User: A loop glutamate, flanked by a proline and two glycines, sits at the heart of this site on a bacterial histidine kinase. How does the starting antibody Fv meet it?

Target: MALSETVRLSELLRKMLSFSRPDEEERHPTDINTILDEILLLHEKQLREHSIRVSSSFAEGLEKVYASKNHLRQVFLNIISNARDAMPEGGTLTVKTNGGKDNVQIQISDTGIGIREENLDKIFDAFFTTKNGRKDAGLGLSVCYGFVKDHGGDIKVESKVGSGTTFTIILPVFIPSI

Starting Fv: VH: QVQLQQSDAELVKPGASVKISCKASGYDFDDGLMHWVKQKPEQGLEWIGYIFLEDGDTKYNEKFKGKATLTADKSSSTAYMQLNSLTSEDSAVYFCKMAQGGYWGQGTTLTVSS VL: DIVMTQSQKFMSTSLGNRVSVTCKASQNIGYRLAWFQQKPGQSPKTLIYSASTRLSGVPDRFTGSGSGTDFTLTINNVQSEDLAEYFCQQTYSGTRTFGGGTKLEIK

Predicted structure:
């Protein structure tokens, strides 16, 4: 009885803490370039310490997307973390944004070890990992895929062993109520 | 397929300078980060430094500052390491290594002898 | 600089055996460790990044483990072509450093 109530209280507290950050969990018209700028600024030192150079090219006048800022931040951080892990001897992380017809495209590229062709169709699967035996593998790409799909978007990968990997995230532009 | 072809073995006198080349093929040179490594016979490996091939930005092991100078030439897809004021302690095999993909050059043997 | 120590300079084994090469870092480096193989007269070959991630083309009998300060390269079912020197490298700091190497001999 005492243990059961302790577990229940803990669950209640987690719910209350979730409500304490409503503006980042809720969807709003969101500027992708701003999120990416904040992430790259906050992680600049860590990336440099791993001999990783950041190159960015953000489109001017990029349309907003209707998104959870917290969910998009987690997607971008997961992909950037995977890029860092793919460049154990250093390299270049490239982040580009472009506007298309009715969408925003985000490309995150690394010059890392790349993904074997036989694994490209599997990297978004919930149980797939190449980080054997590591407990701190972080968020899976399956969760990133879920967040992007929940936002009406898509995520694609292009990779070649020895040349690196590019993830392309496609999100629909925000269309005010018409 | 990435390939790293290093220049031929060198025999030089103490006090001279030498420039070892590493030509990359099968790779986008502008995306590259090239490491240089020294190996003496019966001894371990020493990291010399790296160079970003796009803009020539470098980092050196403090032990090799003033000894080694790393450069790159985009037009020939070639990275270079110059070693100055050579002594017998500089006699070694020198490797270039592309960070991406873990590809190593074949090595360049440098012999410094009077 | 981060000192990488491979306490055994030489090891001998027989075909089909299992061997373990150890590497110790002077400070916590997380998972930022690579393993290299150098066969006699050849340039080094990268086997493993990030303590346990095998590169494409590296046989499954090579496994890496460990984190923090203590790392192990395990070679299962040793083959004659595994005659080589094995060394670790930390990839944690900008100033890379190598272990002293472990020469594997096959009886």
């Amino acid at each position: 009885m005492a243990l059961s109530e302790t577990v229940r209280l803990s669950e209640l507290l987690r719910k209350m803490l979730s409500f304490s950050r409503p503006d980042e969990e809720e969807r709003h018209p969101t500027d992708i370039n701003t999120i990416l700028d904040e992430i790259l600024l906050l992680h600049e030192k860590q990336l440099r310490e791993h001999s990783i150079r950041v190159s960015s090219s953000f489109a001017e006048g990029l349309e907003k997307v209707y998104a959870s800022k917290n969910h998009l931040r987690q997607v971008f951080l997961n992909i950037i973390s995977n890029a860092r892990d793919a460049m154990p001897e250093g390299g270049t992380l490239t982040v580009k944004t472009n506007g298309g017809k009715d969408n925003v495209q985000i490309q995150i590229s690394d010059t890392g070890i790349g993904i074997r062709e036989e694994n490209l169709d599997k990297i978004f699967d919930a149980f797939f990992t190449t980080k054997n035996g590591r407990k701190d593998a972080g968020l899976g790409l399956s969760v990133c895929y879920g967040f992007v799909k929940d936002h009406g978007g898509d995520i694609k990968v292009e990779s070649k062993v020895g040349s690196g990997t590019t993830f392309t995230i496609i999100l629909p532009v925000f269309i005010p109520s018409i | 397929q990435v390939q790293l072809q290093q220049s031929d073995a060198e025999l030089v006198k103490p006090g001279a300078s030498v420039k070892i080349s590493c030509k990359a093929s099968g790779y986008d040179f502008d995306d590259g980060l090239m490491h240089w490594v020294k190996q003496k016979p019966e001894q371990g490996l020493e990291w010399i430094g790296y160079i970003f091939l796009e803009d020539g930005d470098t980092k050196y092991n403090e032990k090799f500052k003033g000894k080694a100078t790393l450069t790159a030439d985009k037009s020939s897809s070639t990275a270079y390491m110059q070693l100055n004021s050579l002594t017998s302690e500089d006699s070694a095999v020198y490797f270039c290594k592309m960070a991406q993909g873990g590809y190593w050059g074949q090595g360049t043997t440098l012999t410094v002898s009077s | 600089d981060i000192v990488m120590t491979q306490s055994q300079k030489f090891m001998s084994t027989s075909l089909g055996n299992r061997v373990s090469v150890t590497c110790k870092a002077s400070q916590n480096i997380g998972y930022r460790l690579a393993w290299f193989q150098q066969k006699p007269g050849q340039s080094p070959k990268t086997l493993i990044y990030s303590a346990s991630t095998r590169l494409s083309g590296v046989p499954d009998r090579f496994t890496g483990s460990g984190s923090g300060t203590d790392f192990t390269l395990t070679i299962n079912n040793v083959q004659s072509e595994d005659l080589a020197e094995y060394f670790c490298q930390q990839t944690y700091s900008g100033t890379r450093t190598f272990g002293g190497g472990t020469k594997l001999e096959i009886k």

Reply: Numbering is sequential along each chain; binder residues carry VH or VL, and unprefixed residues are the target's. That glutamate, Glu89, forms a salt bridge with VH Lys97. VH Leu33 rests on Gly90, VH Asp55 and VH Asp57 pair with Arg53, and VL loops reach His50 and Arg134. All structures and outcomes here are computed, and none has been checked by experiment.

User: What happens with VH p.Leu33Tyr, VH p.Gly101Trp and VL p.Arg32Trp?

Reply: Predicted binding is much weaker. The model finds no reliable placement, so there are no new contacts to read. The bulky rings may crowd the surfaces near Gly90, Gly162 and His50.

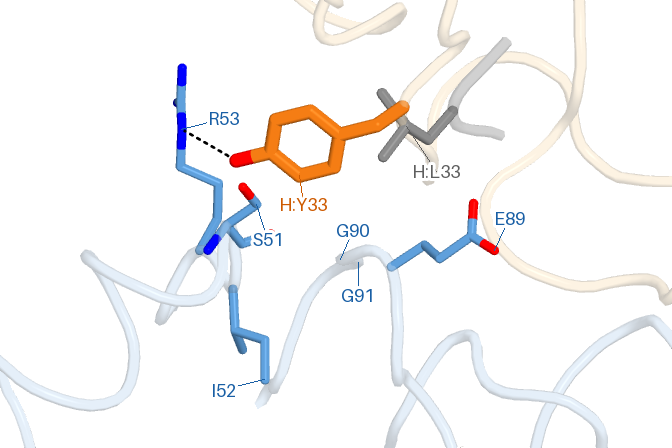
VH p.Leu33Tyr near Glu89 and Gly90, with the old side chain gray, the new orange and target residues blue. Only one of the repeated predictions is pictured each time, with dashes for its possible hydrogen bonds; the text follows the consensus of the predictions, so the two can differ.

User: And VL p.Arg32Lys with VL p.Ser50Leu?

Reply: Predicted affinity is about unchanged, so the baseline stays. VL Lys32 gives up arginine's hydrogen bond and packing with His50, while VL Leu50 settles against Pro88, perhaps compensating.

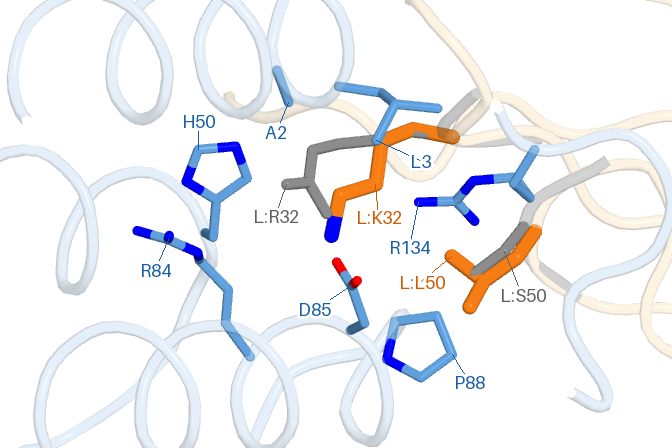
VL p.Arg32Lys and p.Ser50Leu near His50, Arg84 and Pro88.

User: How do VH p.Leu33Glu, VH p.Gly101Leu and VH p.Tyr103Lys fare?

Reply: The design is far less likely to bind, by the model, which cannot place it with confidence. Both CDR-H3 positions previously only grazed Gly162. Putting a charge where leucine covered Gly90 may be costly, but no contacts confirm this.

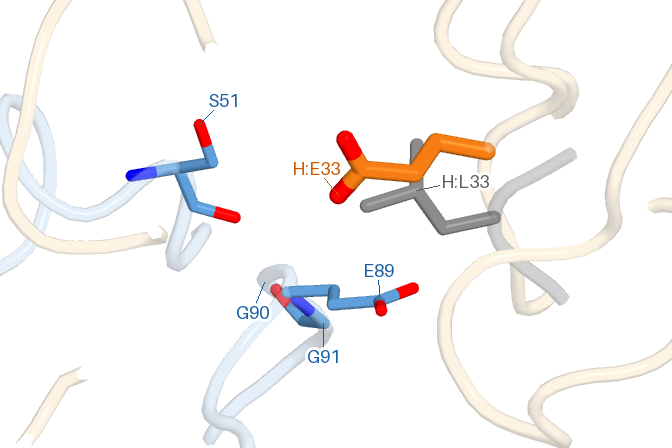
VH p.Leu33Glu near Glu89, Gly90 and Gly91.

User: What about VL p.Arg32Tyr with VL p.Tyr92Asn?

Reply: This step comes out ahead in the prediction and becomes the baseline. In CDR-L1, VL Tyr32 still lies against His50 and now hydrogen-bonds to Arg84, plausibly relieving repulsion between two arginines. The VL Asn92 backbone bonds to His50, and VH Glu54 gains a salt bridge with Arg53. Either mutation could be responsible.

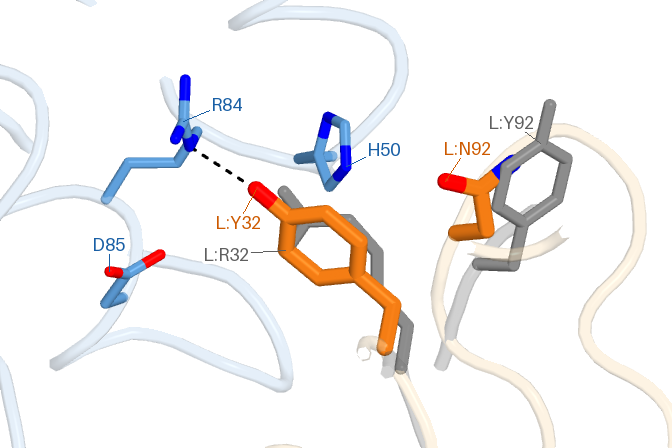
VL p.Arg32Tyr and p.Tyr92Asn near His50, Arg84 and Asp85.

User: And VL p.Tyr49Glu, VL p.Leu55Asn and VL p.Ser56Asn?

Reply: Predicted affinity decreases. The framework residue VL Tyr49 covered Pro88 and Ile113; glutamate keeps only Pro88 and brings a negative charge near Glu89, a likely mismatch. Neither asparagine makes much contact.

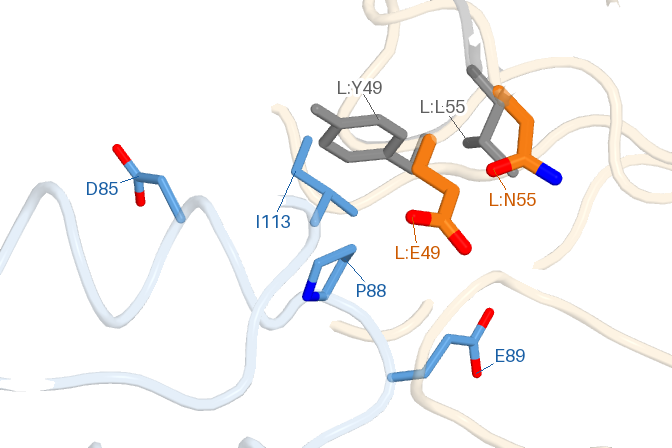
VL p.Tyr49Glu and p.Leu55Asn near Pro88, Glu89 and Ile113.

User: What do VH p.Phe29Asn, VL p.Ser93Arg and VL p.Gly94Leu do?

Reply: Predicted binding is stronger, and all three carry forward. In CDR-L3, VL Leu94 leans on Glu49 and bonds to it through its own backbone, where glycine hardly reached. VL Arg96 also gains contacts with His50, suggesting a better-seated loop. VH Asn29 and VL Arg93 only brush the target.

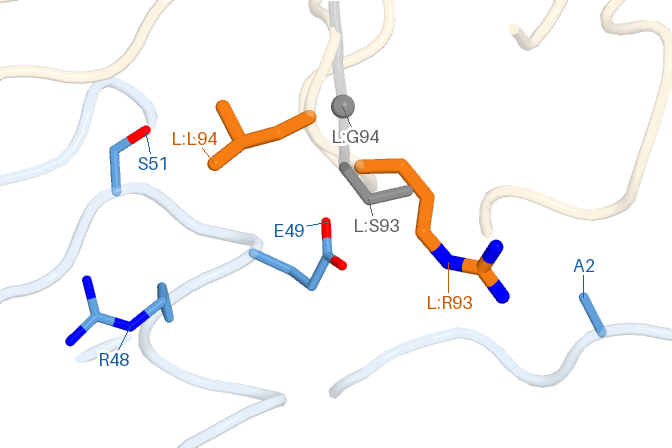
VL p.Gly94Leu and p.Ser93Arg near Arg48, Glu49 and Ser51.

User: How about VH p.Leu33Glu, VL p.Tyr31Arg and VL p.Leu94Ser?

Reply: Predicted affinity is far lower. VL Arg31 loses tyrosine's hydrogen bond to Asp85 and sits against the likewise positive Arg134. VL Ser94 has a backbone bond with Glu49 but lacks leucine's packing. Although VH Glu33 bonds to the Gly91 backbone, nearby VH contacts with Glu89, Ser51 and Arg53 disappear, so the damage may be shared.

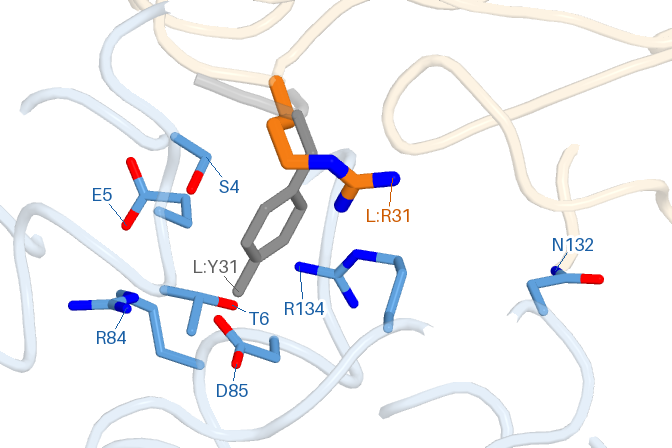
VL p.Tyr31Arg near Arg84, Asp85 and Arg134.

User: And VH p.Tyr50Asn, VL p.Gly30Asp and VL p.Leu55Tyr?

Reply: Predicted affinity increases, making this the baseline. In CDR-H2, VH Asn50 replaces ring packing on Ser51 with a hydrogen bond, which may better suit that small hydroxyl. VL Tyr55 skims Pro88, Glu89 and Ile113, while VL Asp30 has no lasting contact. VH Asn29 gains a bond to the Ser163 backbone.

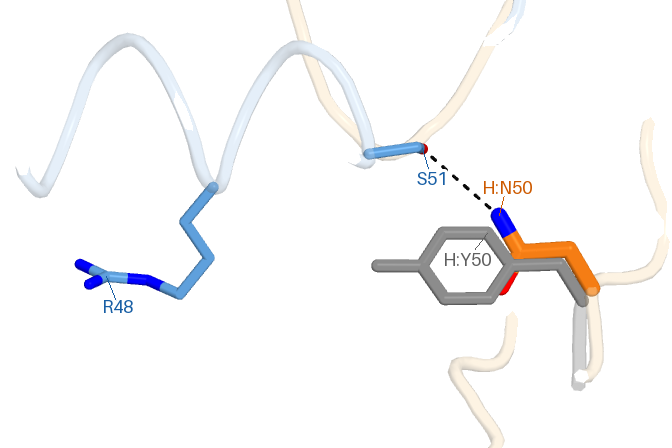
VH p.Tyr50Asn near Arg48 and Ser51.

User: What comes of VH p.Asp57Gln, VH p.Lys97Tyr and VL p.Tyr31Thr?

Reply: The prediction is about level, and the baseline holds. VH Tyr97 trades the Glu89 salt bridge for a hydrogen bond, while VL Arg96 leaves Ser51 to pair with Glu89, possibly filling in. VL Thr31 loses the bonds to Arg84 and Asp85, and VH Gln57 stays marginal.

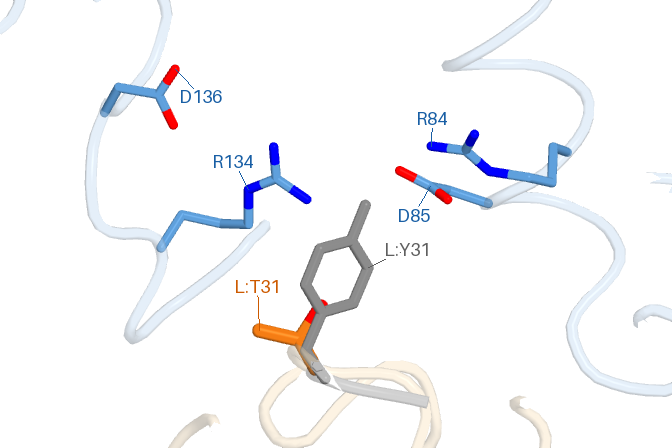
VL p.Tyr31Thr near Arg84, Asp85 and Arg134.

User: And VL p.Asp30Tyr, VL p.Tyr32Asn and VL p.Ser50Asp?

Reply: Predicted binding is similar, so none is kept. VL Tyr30 reaches Arg8, and VL Asn32 bonds to His50 instead of Arg84. These gains may offset placing VL Asp50 near Asp85 and losing hydrogen bonds elsewhere to His50, Ser51 and Ser163.

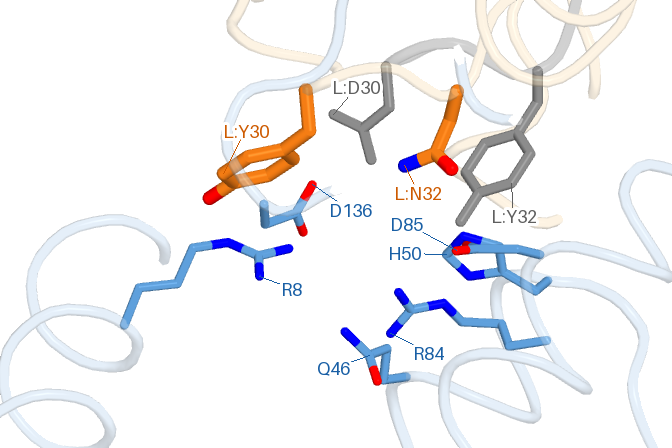
VL p.Tyr32Asn and p.Asp30Tyr near Arg8, His50 and Arg84.

User: What about VH p.Leu33His, VH p.Gln100Leu and VL p.Arg93Gly?

Reply: This step falls far behind in the prediction, with no dependable bound arrangement to explain why. In the baseline, VH Leu33 covers Gly90, VH Gln100 grazes Thr111 and VL Arg93 rests on Glu49. Disturbed packing or a looser CDR-L3 could contribute.

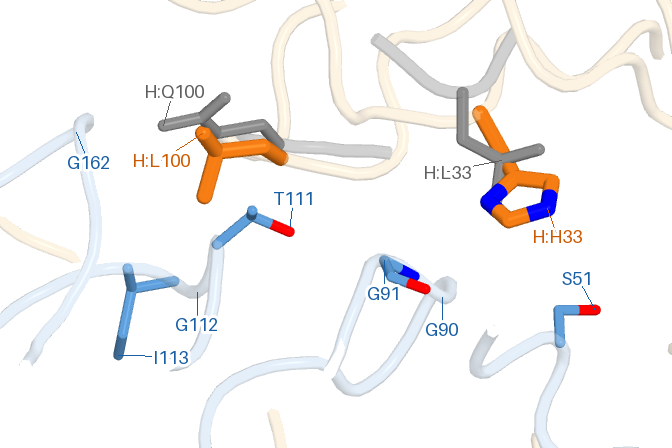
VH p.Gln100Leu and p.Leu33His near Gly90, Thr111 and Gly162.

User: How do VL p.Tyr31Arg, VL p.Asn92Thr and VL p.Arg96Tyr fare?

Reply: By the model, binding is much less likely. VL Arg31 pairs with Asp85 but again faces Arg134. VL Thr92 loses the His50 bond, and VL Tyr96 holds the His50 backbone but releases Glu49 and Ser51. One hydroxyl probably cannot replace arginine's several donors.

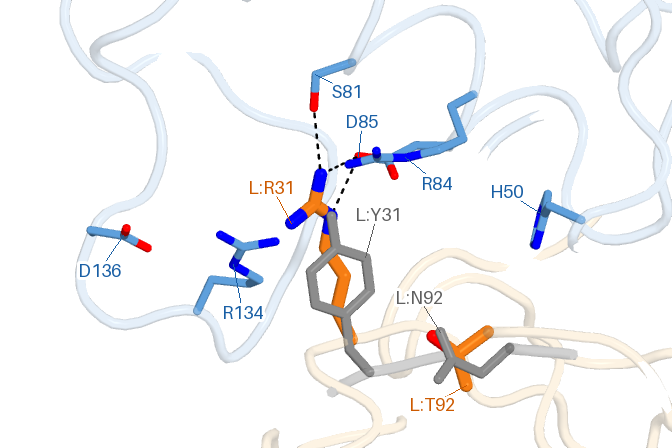
VL p.Tyr31Arg and p.Asn92Thr near His50, Asp85 and Arg134.

User: And VL p.Tyr31His, VL p.Ser52His and VL p.Thr91Ser?

Reply: Predicted affinity holds roughly steady, leaving the baseline in place. VL His31 bonds to Asp85 and Arg134, preserving much of tyrosine's role. VL His52 and VL Ser91 turn glancing contacts into bonds with the backbones of Asn132 and Pro88, respectively. The contacts do not explain the lack of gain.

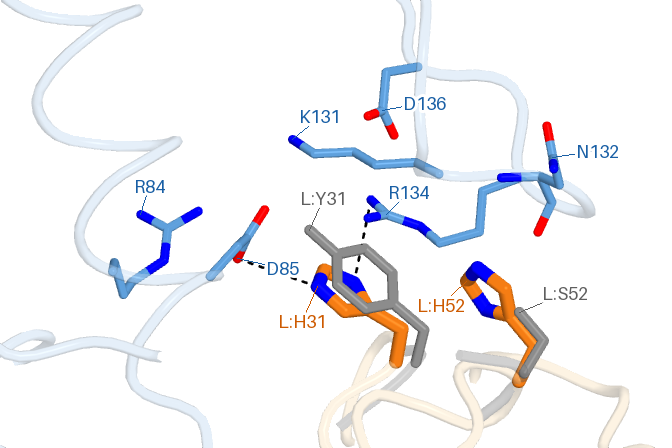
VL p.Tyr31His and p.Ser52His near Asp85, Asn132 and Arg134.

User: What happens with VH p.Leu33Val, VL p.Thr91Ser and VL p.Arg96Asn?

Reply: Predicted binding is weaker. The shorter VH Val33 scarcely reaches Gly90, VL Asn96 loses hold of Glu49, His50 and Ser51, and neighboring CDR-L3 contacts with Glu49 loosen. The bond from VL Ser91 to Pro88 apparently cannot compensate.

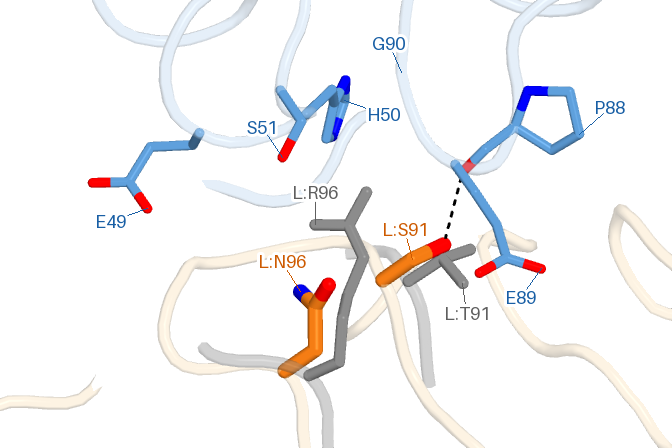
VL p.Arg96Asn and p.Thr91Ser near Glu49, His50, Ser51 and Pro88.

User: And VH p.Glu54Ser, VL p.Tyr49Glu and VL p.Arg96Asn?

Reply: Predicted affinity is lower. VH Ser54 reduces an Arg53 salt bridge to a hydrogen bond, VL Glu49 only skims Pro88 and Ile113, and VL Asn96 keeps just a faint touch on Ser51. Each loss could matter.

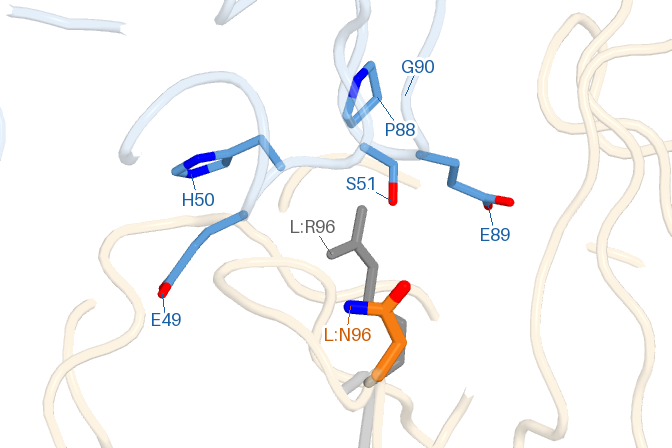
VL p.Arg96Asn near Glu49, His50 and Ser51.

User: Which design is best overall?

Reply: The baseline set at the eighth step, which comes out far ahead of the start in the prediction, with a confidently modelled interface. It carries p.Phe29Asn and p.Tyr50Asn in VH, and p.Gly30Asp, p.Arg32Tyr, p.Leu55Tyr, p.Tyr92Asn, p.Ser93Arg and p.Gly94Leu in VL.

Final Fv: VH: QVQLQQSDAELVKPGASVKISCKASGYDNDDGLMHWVKQKPEQGLEWIGNIFLEDGDTKYNEKFKGKATLTADKSSSTAYMQLNSLTSEDSAVYFCKMAQGGYWGQGTTLTVSS VL: DIVMTQSQKFMSTSLGNRVSVTCKASQNIDYYLAWFQQKPGQSPKTLIYSASTRYSGVPDRFTGSGSGTDFTLTINNVQSEDLAEYFCQQTNRLTRTFGGGTKLEIK

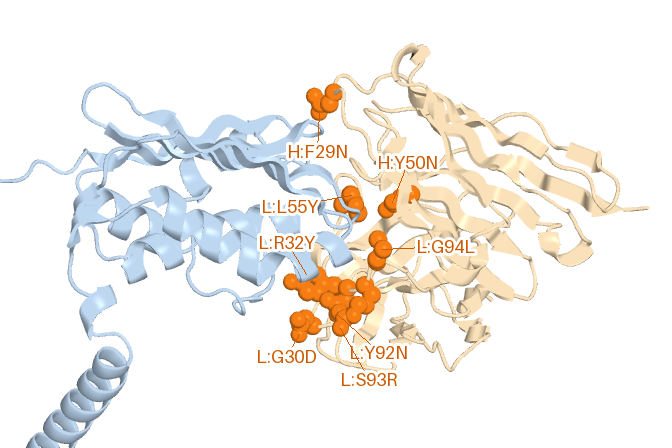
The final complex, target pale blue and binder pale orange, with side chains that differ from the start as orange spheres.

User: What does this target want from a binder?

Reply: Mutations come in groups here, so preferences at single positions are inferences. Around the central loop, the predictions favor VH Leu33 on Gly90, aromatic VL Tyr49 over Pro88 and Ile113, and a positive partner for Glu89, such as VH Lys97. Acidic VH Glu54 and VH Asp55 complement Arg53.

Along Glu49, His50 and Ser51, they favor the long, donor-rich VL Arg96, supported by hydrogen bonds from VL Asn92, VH Asn50 and the VL Leu94 backbone. Near Arg84, Asp85 and Arg134, neutral hydrogen-bonding side chains such as VL Tyr31 and VL Tyr32 do well, with some freedom in size.

The predictions argue against replacing VH Leu33 or VL Arg96, putting glutamate at VL position 49 beside Glu89, or putting arginine at VL position 31 beside Arg134.